The target is a DNA-binding protein, and the binder is a nanobody (VHH) of 115 residues. The site is a patch of helices and connecting loops that mixes lysines with hydrophobic side chains.

Target sequence: MEIPEFSEIKQELSELKTMIAADKSSKDFDDLFPSLWYNDEECWKKKGGMAFSTYRSNRYYQCKGGIPDAKVGGRKVWSRDSVMEWVKLSDSELPEYHKKYKTGAKQR

Starting nanobody: QVQLQESGGGLVQAGGSLRLSCAVSGISVSTNNMYWYRQAPGKQRELVAIIYSSGSKLYADSAKGRFTISRDNTKNTVYLQMDNLKPEDTAVYYCNAVYDEDAYWGQGTQVTVSS

Computed backbone of the complex, before any changes:
Amino acid sequence: MEIPEFSEIKQELSELKTMIAADKSSKDFDDLFPSLWYNDEECWKKKGGMAFSTYRSNRYYQCKGGIPDAKVGGRKVWSRDSVMEWVKLSDSELPEYHKKYKTGAKQR
Amino acid sequence: QVQLQESGGGLVQAGGSLRLSCAVSGISVSTNNMYWYRQAPGKQRELVAIIYSSGSKLYADSAKGRFTISRDNTKNTVYLQMDNLKPEDTAVYYCNAVYDEDAYWGQGTQVTVSS
């Protein structure tokens, strides 16, 4: 009768730790965005970094280049998923982001 | 009048730690979102971390697992604990707040990480 090597047990433990950390990280991040929909002011506050007037006038820094996911009562709104992806982006990641979504927004 | 003042920067060897502080006046850190940004020479500004008014925290990928944002509501101060520092963390670090539709920045504190 052969007994599994300790390396197999260590691999299983490592995989379990990875699963637990990923699950916790995903839940913590989701908790930051409790609403399903965010308006332009809420998007702006999620990221900060500029005055709201600057944010509104510069599509390059706006979630999805200012293209809303929907409108509610005539007001532009962005989905939680759109805001979650966008908020973590550094400025250097914005060119690829705008290409990915074909926003047409350009740095001014 | 909202004012932010960073401190705690300096020279540190790779693998080392620093704690940055941002003293805040004019608004409460307990009821407003607070942000840390950084900018290296010749590079664009980069988000580092956010502490929301709820106390929830968000980290850029470059900071996750190494940096911790926190606040002390009694001192009206925000902190950035930076561990396992790397040369690519070298930058001027800025505390930021947005309030009443305006943005406020400190003057920045230099962090330099040598190998």
């Amino acid at each position: 009768m052969e007994i599994p090597e300790f390396s197999e047990i260590k691999q299983e433990l490592s995989e379990l730790k990875t699963m637990i950390a990923a699950d916790k990280s995903s839940k913590d991040f989701d908790d930051l965005f409790p609403s399903l929909w965010y308006n332009d002011e809420e998007c702006w506050k999620k990221k900060g970094g500029m005055a709201f007037s600057t944010y509104r006038s510069n599509r390059y820094y706006q979630c999805k280049g200012g293209i809303p996911d929907a409108k509610v009562g005539g007001r532009k709104v962005w989905s939680r998923d759109s805001v979650m992806e966008w908020v973590k982006l550094s400025d250097s990641e914005l060119p690829e982001y705008h290409k990915k979504y074909k926003t047409g927004a350009k740095q001014r | 009048q909202v004012q932010l003042q960073e401190s705690g920067g300096g020279l540190v060897q790779a693998g080392g730690s620093l704690r940055l502080s941002c003293a805040v006046s004019g608004i409460s850190v307990s009821t407003n979102n607070m942000y840390w940004y950084r900018q290296a020479p010749g590079k664009q500004r980069e988000l580092v971390a956010i502490i929301y008014s709820s106390g929830s925290k968000l980290y850029a990928d470059s900071a996750k697992g190494r940096f911790t944002i926190s606040r002390d509501n009694t001192k009206n101060t925000v902190y950035l604990q930076m561990d396992n520092l790397k040369p690519e963390d070298t930058a001027v670090y800025y505390c930021n707040a947005v309030y009443d539709e305006d943005a406020y920045w400190g003057q920045g504190t230099q962090v330099t990480v040598s190998s």

All structures and binding outcomes described here are computed, and none rests on a measurement. Residues are numbered sequentially along each chain, without an antibody numbering scheme.

In the starting design, which is the first lead, binder residues N33, Y35, Y37, R45, Y52 and N96 hydrogen-bond to the target backbone from K45 to G49. Binder L58 in CDR2 lies against target F29, L32, F33, V87 and K88, while CDR3 reaches target W44, M50 and F52.

The first candidate carries I50→R and Y52→I in CDR2, and its predicted binding is much weaker. In the lead, binder I50 only grazes target K46, K47 and V87, while Y52 rests against target L32 and K46 and hydrogen-bonds to the K46 backbone. The candidate has no reliably modelled pose. An arginine beside target lysines and the loss of the tyrosine are both plausible causes.

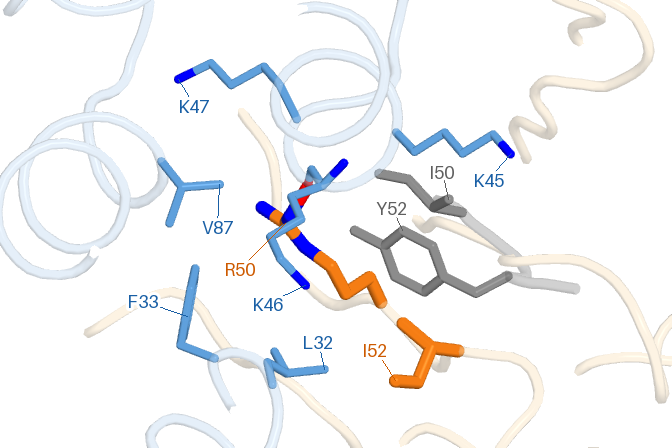
Y52→I and I50→R near target L32, K46, K47 and V87, with old side chains in gray, new ones in orange and target residues in blue. The close-ups each come from a single predicted structure, whose polar contacts are dashed; some don't hold up in repeat predictions, and the text doesn't count them.

Y52→M alone is predicted to impair binding severely, and the binder again cannot be placed with confidence. Methionine is hydrophobic but has neither a ring nor a hydroxyl, which suggests that the surface at target L32 and K46 needs tyrosine's combination of flat packing and hydrogen bonding.

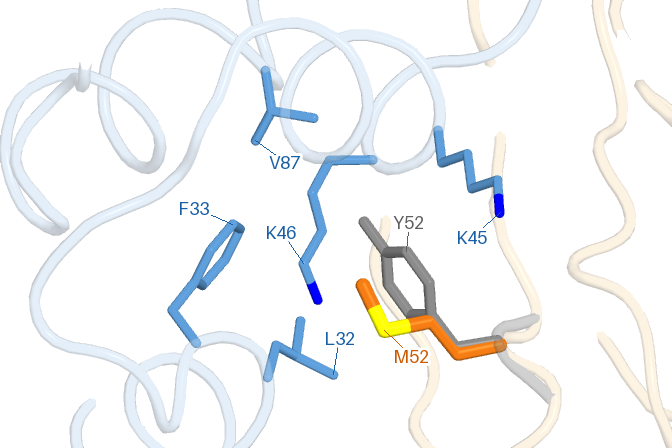
Y52→M, laid onto the earlier design's pose, beside target L32, F33 and K46.

With I50→F, predicted binding is much stronger. The phenylalanine sits against target K47, which the isoleucine hardly reached, probably using the hydrocarbon stem of the lysine as a packing surface. Binder framework residue L47 also gains contact with target K88 and L89 and a backbone hydrogen bond to S90, although binder L58 leaves target K88. This candidate becomes the current lead.

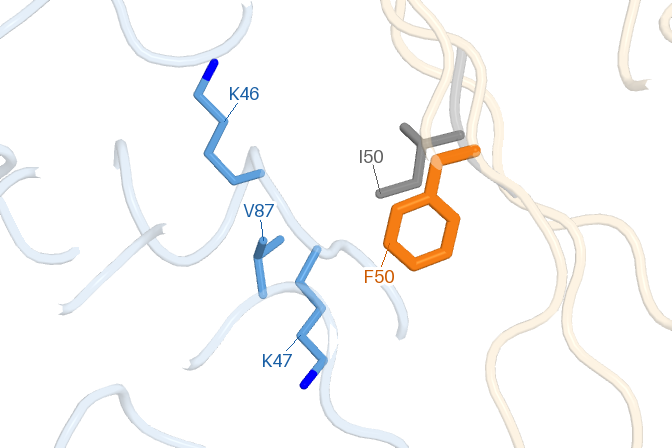
I50→F beside target K46, K47 and V87.

A candidate combining N33→D, F50→Y and E101→P scores far below the current lead. The mutations alter three contacts: the hydrogen bond from binder N33 to the target K45 backbone, F50 against target K47, and the backbone pairing of E101 with target F52. Proline has no amide hydrogen and constrains the loop, so it may break that pairing, but without a dependable pose the cause stays open.

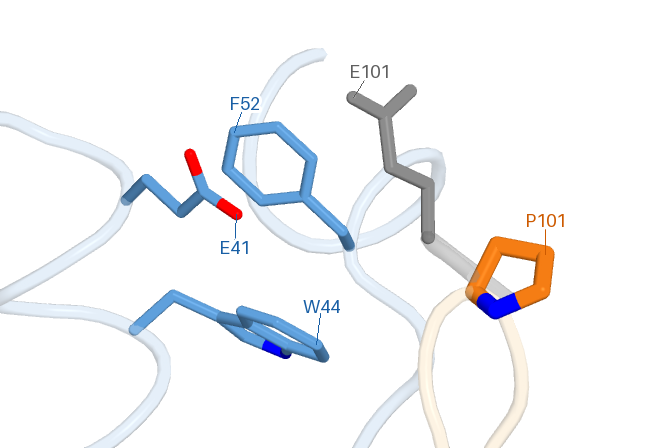
E101→P beside target E41, W44 and F52.

Y35→W, in CDR1, greatly reduces predicted binding. Both rings lie against target K47 and G48, but the hydrogen bond moves from the backbone of target K45 to that of K47. Binder E46 and L47 lose their packing against target K88 to S90, so the larger ring may disturb how the framework sits.

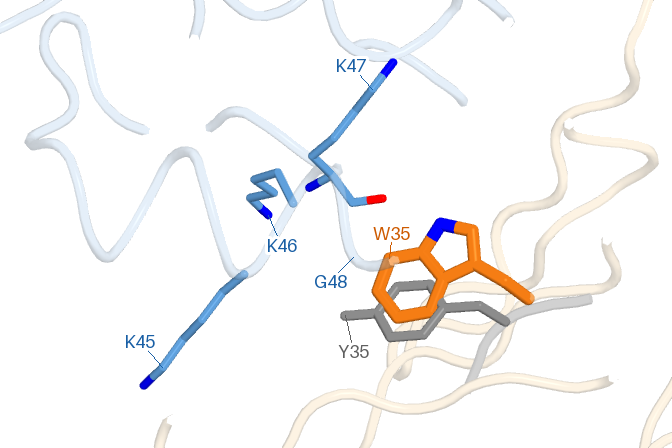
Y35→W beside target K45, K46, K47 and G48.

In CDR3, V98→Q is predicted to be very harmful. Glutamine keeps the valine's contacts with target W44 and G48 and adds a hydrogen bond to the M50 backbone. However, binder Q44 loses its bond to the target S92 backbone, and binder L47 leaves target L89. The new bond may not repay the cost of burying a polar amide beside a tryptophan.

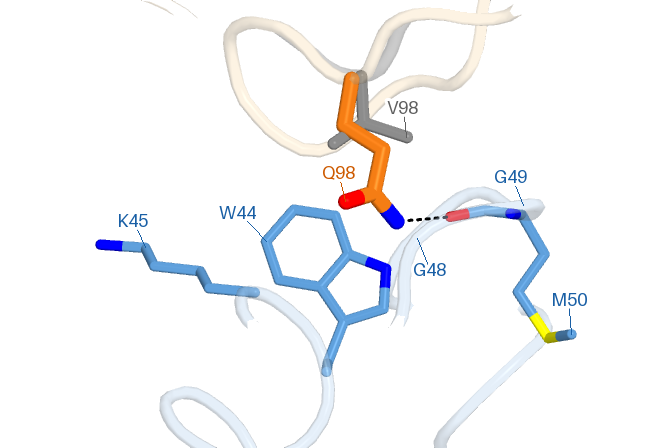
V98→Q near target W44, G48 and M50, with the old binder laid onto the new pose.

Predicted binding is much weaker when F50→I, L58→A and A103→S are made together, and no trustworthy pose emerges. The candidate gives up the ring on target K47, shortens the leucine that covers target F29, L32 and V87, and adds a hydroxyl near target M50. Each change could erode hydrophobic packing, and their shares cannot be separated.

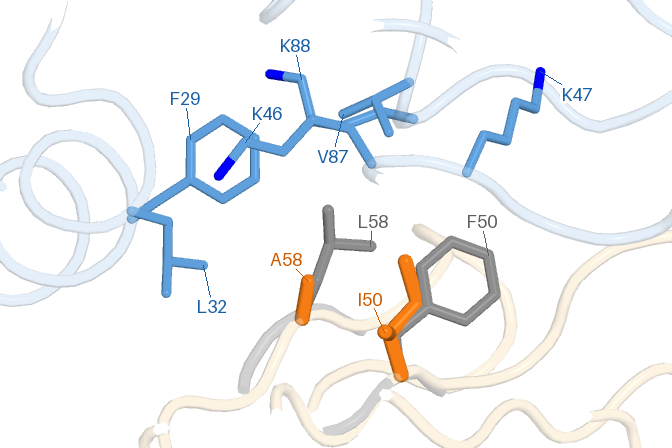
L58→A and F50→I near target F29, L32, K47 and V87.

The CDR3 pair V98→I and E101→H improves predicted binding. Isoleucine retains target W44 and G48 and extends to K45. Binder E101 had placed a negative charge near target E41, whereas histidine hydrogen-bonds to E41, lies against E41, W44 and F52, and preserves the backbone pairing with F52. Binder R45 also gains a salt bridge to target D91. Relief of repulsion and fuller packing may both contribute, and both mutations enter the current lead.

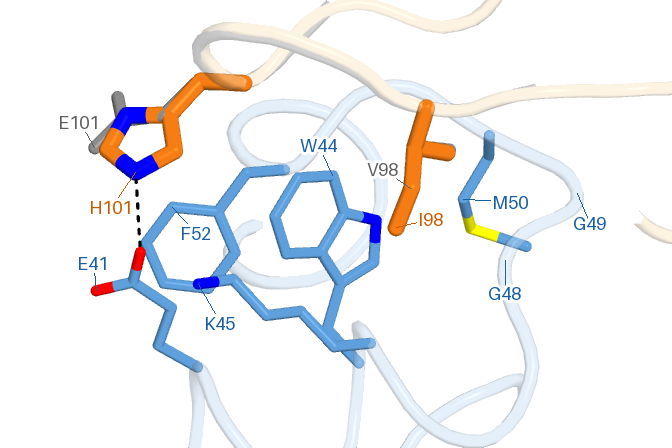
E101→H and V98→I beside target E41, W44, K45 and F52.

The next candidate, Y59→R in CDR2, scores far below this lead. The tyrosine has no steady target contact, and the arginine only brushes target F29 and L32. Binder L47 loses its hold on target K88, L89 and S90, which points to an indirect effect that the contacts at position 59 do not explain.

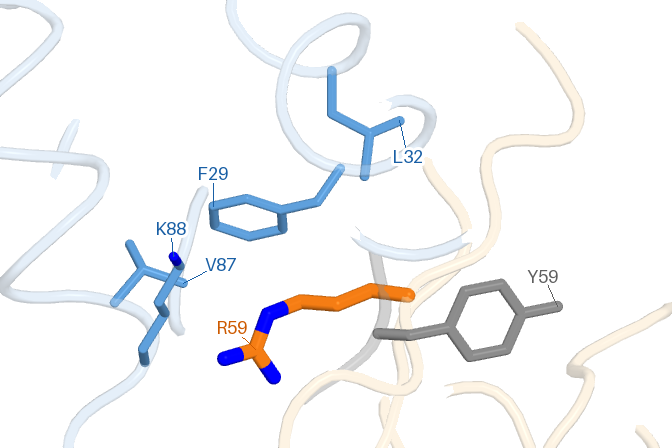
Y59→R near target F29, L32, V87 and K88, with the old binder laid onto the new pose.

When Y35→W is made on the lead containing I98 and H101, predicted binding is again much weaker. The tryptophan bonds to the target K47 backbone in place of K45, and binder Y37 loses its own bond to K47, perhaps through competition. Binder E46 and L47 also come away from target S90 and K88, respectively.

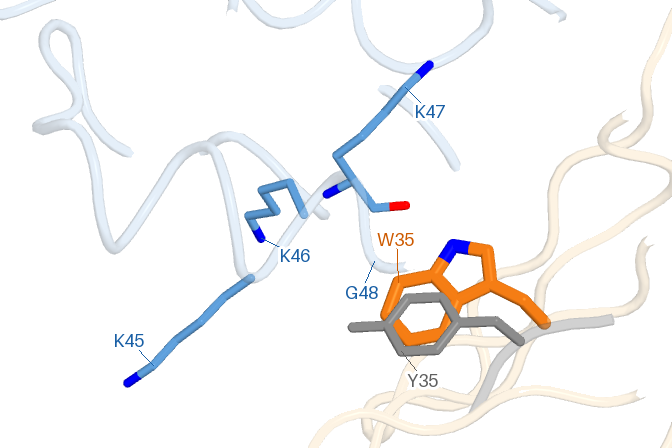
Y35→W against the target segment from K45 to G48.

Together, Y35→W, S53→D and K57→Y are predicted to impair binding severely. Neither new CDR2 side chain touches the target steadily, and W35 makes the same exchange of hydrogen bonds. The pose shifts: binder L58 gains target K88, but binder Y37 and F50 lose their interactions with target K47, and binder L47 leaves target L89.

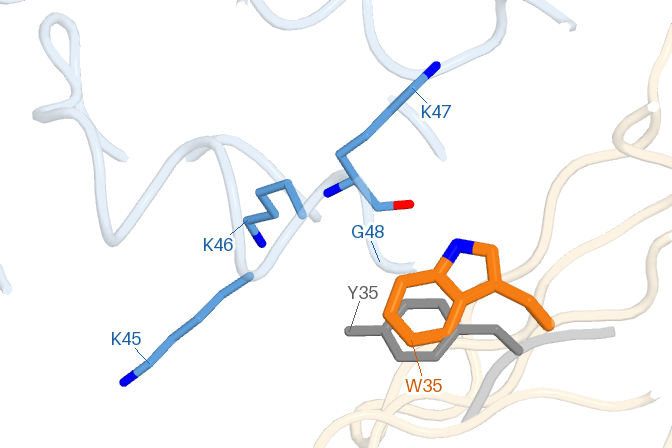
Y35→W with target K45, K47 and G48 nearby.

With just Y35→W and K57→Y, predicted binding is also greatly reduced, so the loss does not require the aspartate. W35 again bonds to the target K47 backbone, and Y57 merely skims target S25. Binder F50 loses target K47, binder L47 loses target L89, and binder L58 trades target L32 for K88.

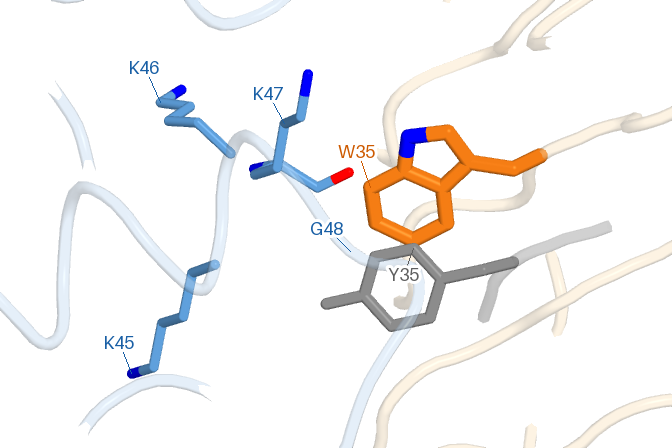
Y35→W alongside target residues K45 to G48.

The combination Y35→W, L58→A and Y59→R leaves predicted binding essentially unchanged, and the current lead stays. W35 now packs against target K45 as well as K47 and G48. Binder A58 retains only target F29, R59 lightly touches target S25 and K88, and F50 moves from target K47 to K88. Since Y35→W and Y59→R are each predicted to be very harmful alone, the smaller residue at 58 may give the binder room to settle around the tryptophan.

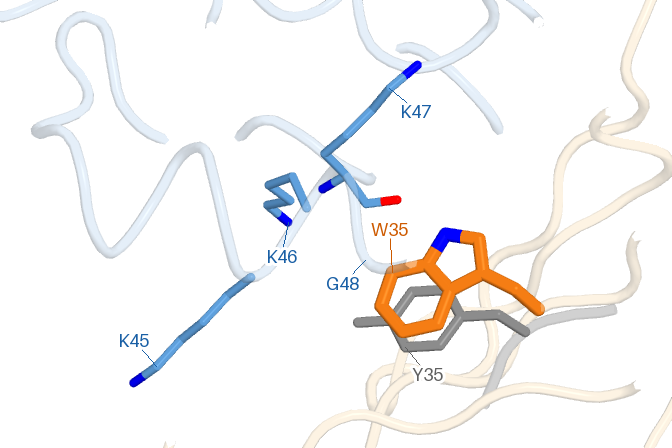
Y35→W next to target K45, K46, K47 and G48.

Three adjacent CDR2 mutations, S56→M, K57→Y and L58→F, make predicted binding much weaker. M56 adds target D28 to the serine's contact with L32, and Y57 reaches target S25. F58 keeps target F29 but exchanges L32 and V87 for K88. Meanwhile binder Y37 loses its bond to target K47, and framework packing against target L89 and S90 disappears. The added bulk may lever the binder away from those contacts.

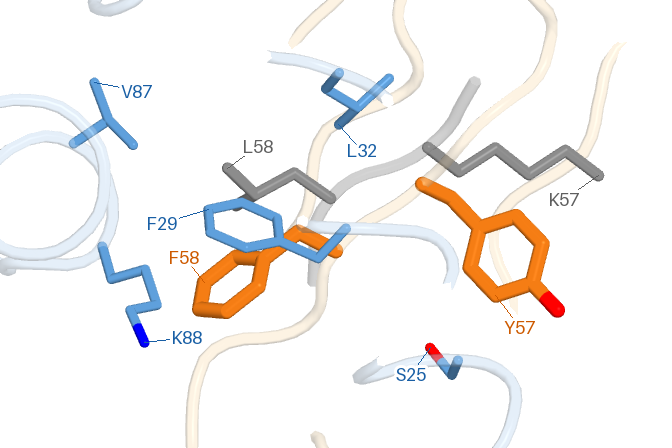
L58→F and K57→Y near target S25, F29, L32 and K88.

On its own, K57→Y is predicted to be harmless, with no clear gain, and is not carried forward. Lysine and tyrosine both only graze target L32, consistent with a position at the edge of the interface.

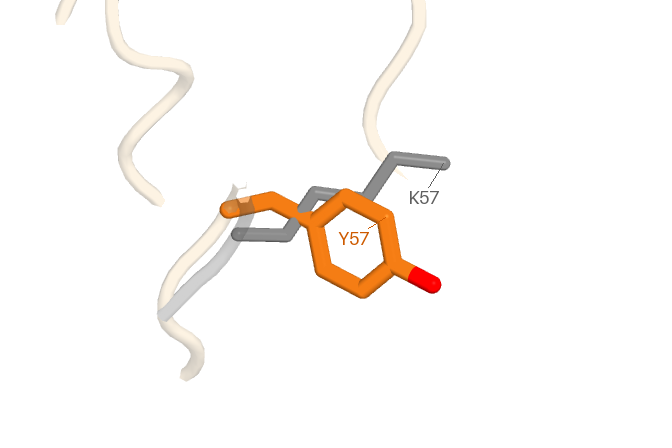
K57→Y, with no target residue close enough to be drawn.

A candidate with Y35→W, S56→G and L58→A scores above the current lead and replaces it. W35 lies against target K45, K47 and G48 and bonds to the K47 backbone. G56 largely withdraws from target L32, and A58 keeps only target F29. Binder F50 gains target K88 and Y52 gains target F33, while the Y37 bond to target K47 and framework packing against target L89 and S90 are lost. A trimmer CDR2 plausibly accommodates the larger ring, though no one mutation can be credited.

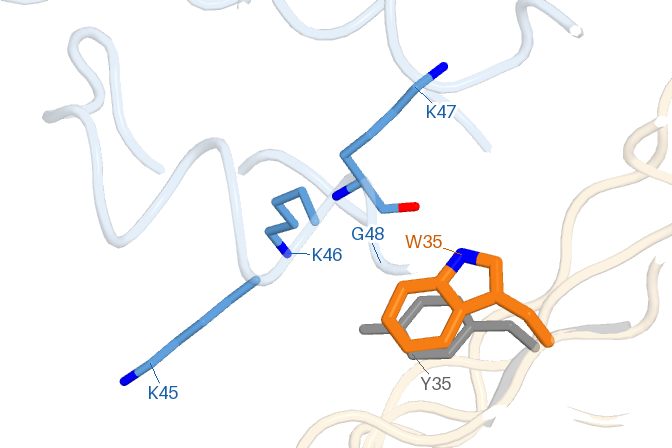
Y35→W and the neighbouring target residues K45 to G48.

This last candidate is the best overall, with predicted binding much stronger than that of the starting design and a confidently modelled interface. It carries Y35→W, I50→F, S56→G, L58→A, V98→I and E101→H.

Final nanobody: QVQLQESGGGLVQAGGSLRLSCAVSGISVSTNNMWWYRQAPGKQRELVAFIYSSGGKAYADSAKGRFTISRDNTKNTVYLQMDNLKPEDTAVYYCNAIYDHDAYWGQGTQVTVSS

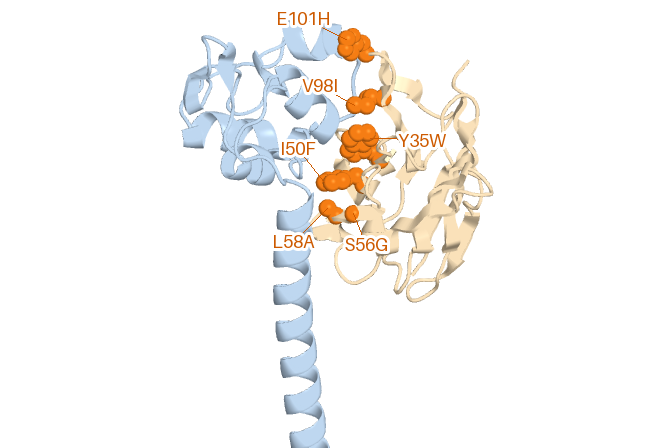
The whole final complex, with the target in pale blue, the binder in pale orange and side chains that differ from the start as orange spheres.

The predictions favor a binder that hydrogen-bonds to the target backbone from K45 to G49, here through binder N33, W35, R45, Y52 and N96, and lays aromatic rings against the target's lysines. In CDR2 they favor phenylalanine at 50 and tyrosine at 52. In CDR3 they favor a hydrophobic isoleucine at 98 beside target W44, paired with a histidine at 101 that can bond to target E41. The framework takes part too, with binder R45 at target D91 and binder L47 at target K88 and S90.

Tryptophan at binder position 35 is tolerated only in candidates that also have alanine at 58, and favored only when glycine at 56 joins them. The predictions argue against that tryptophan while leucine remains at 58, as well as against a nonaromatic residue at 52, glutamine at 98, arginine introduced alone at 59, and added bulk across positions 56 to 58 together.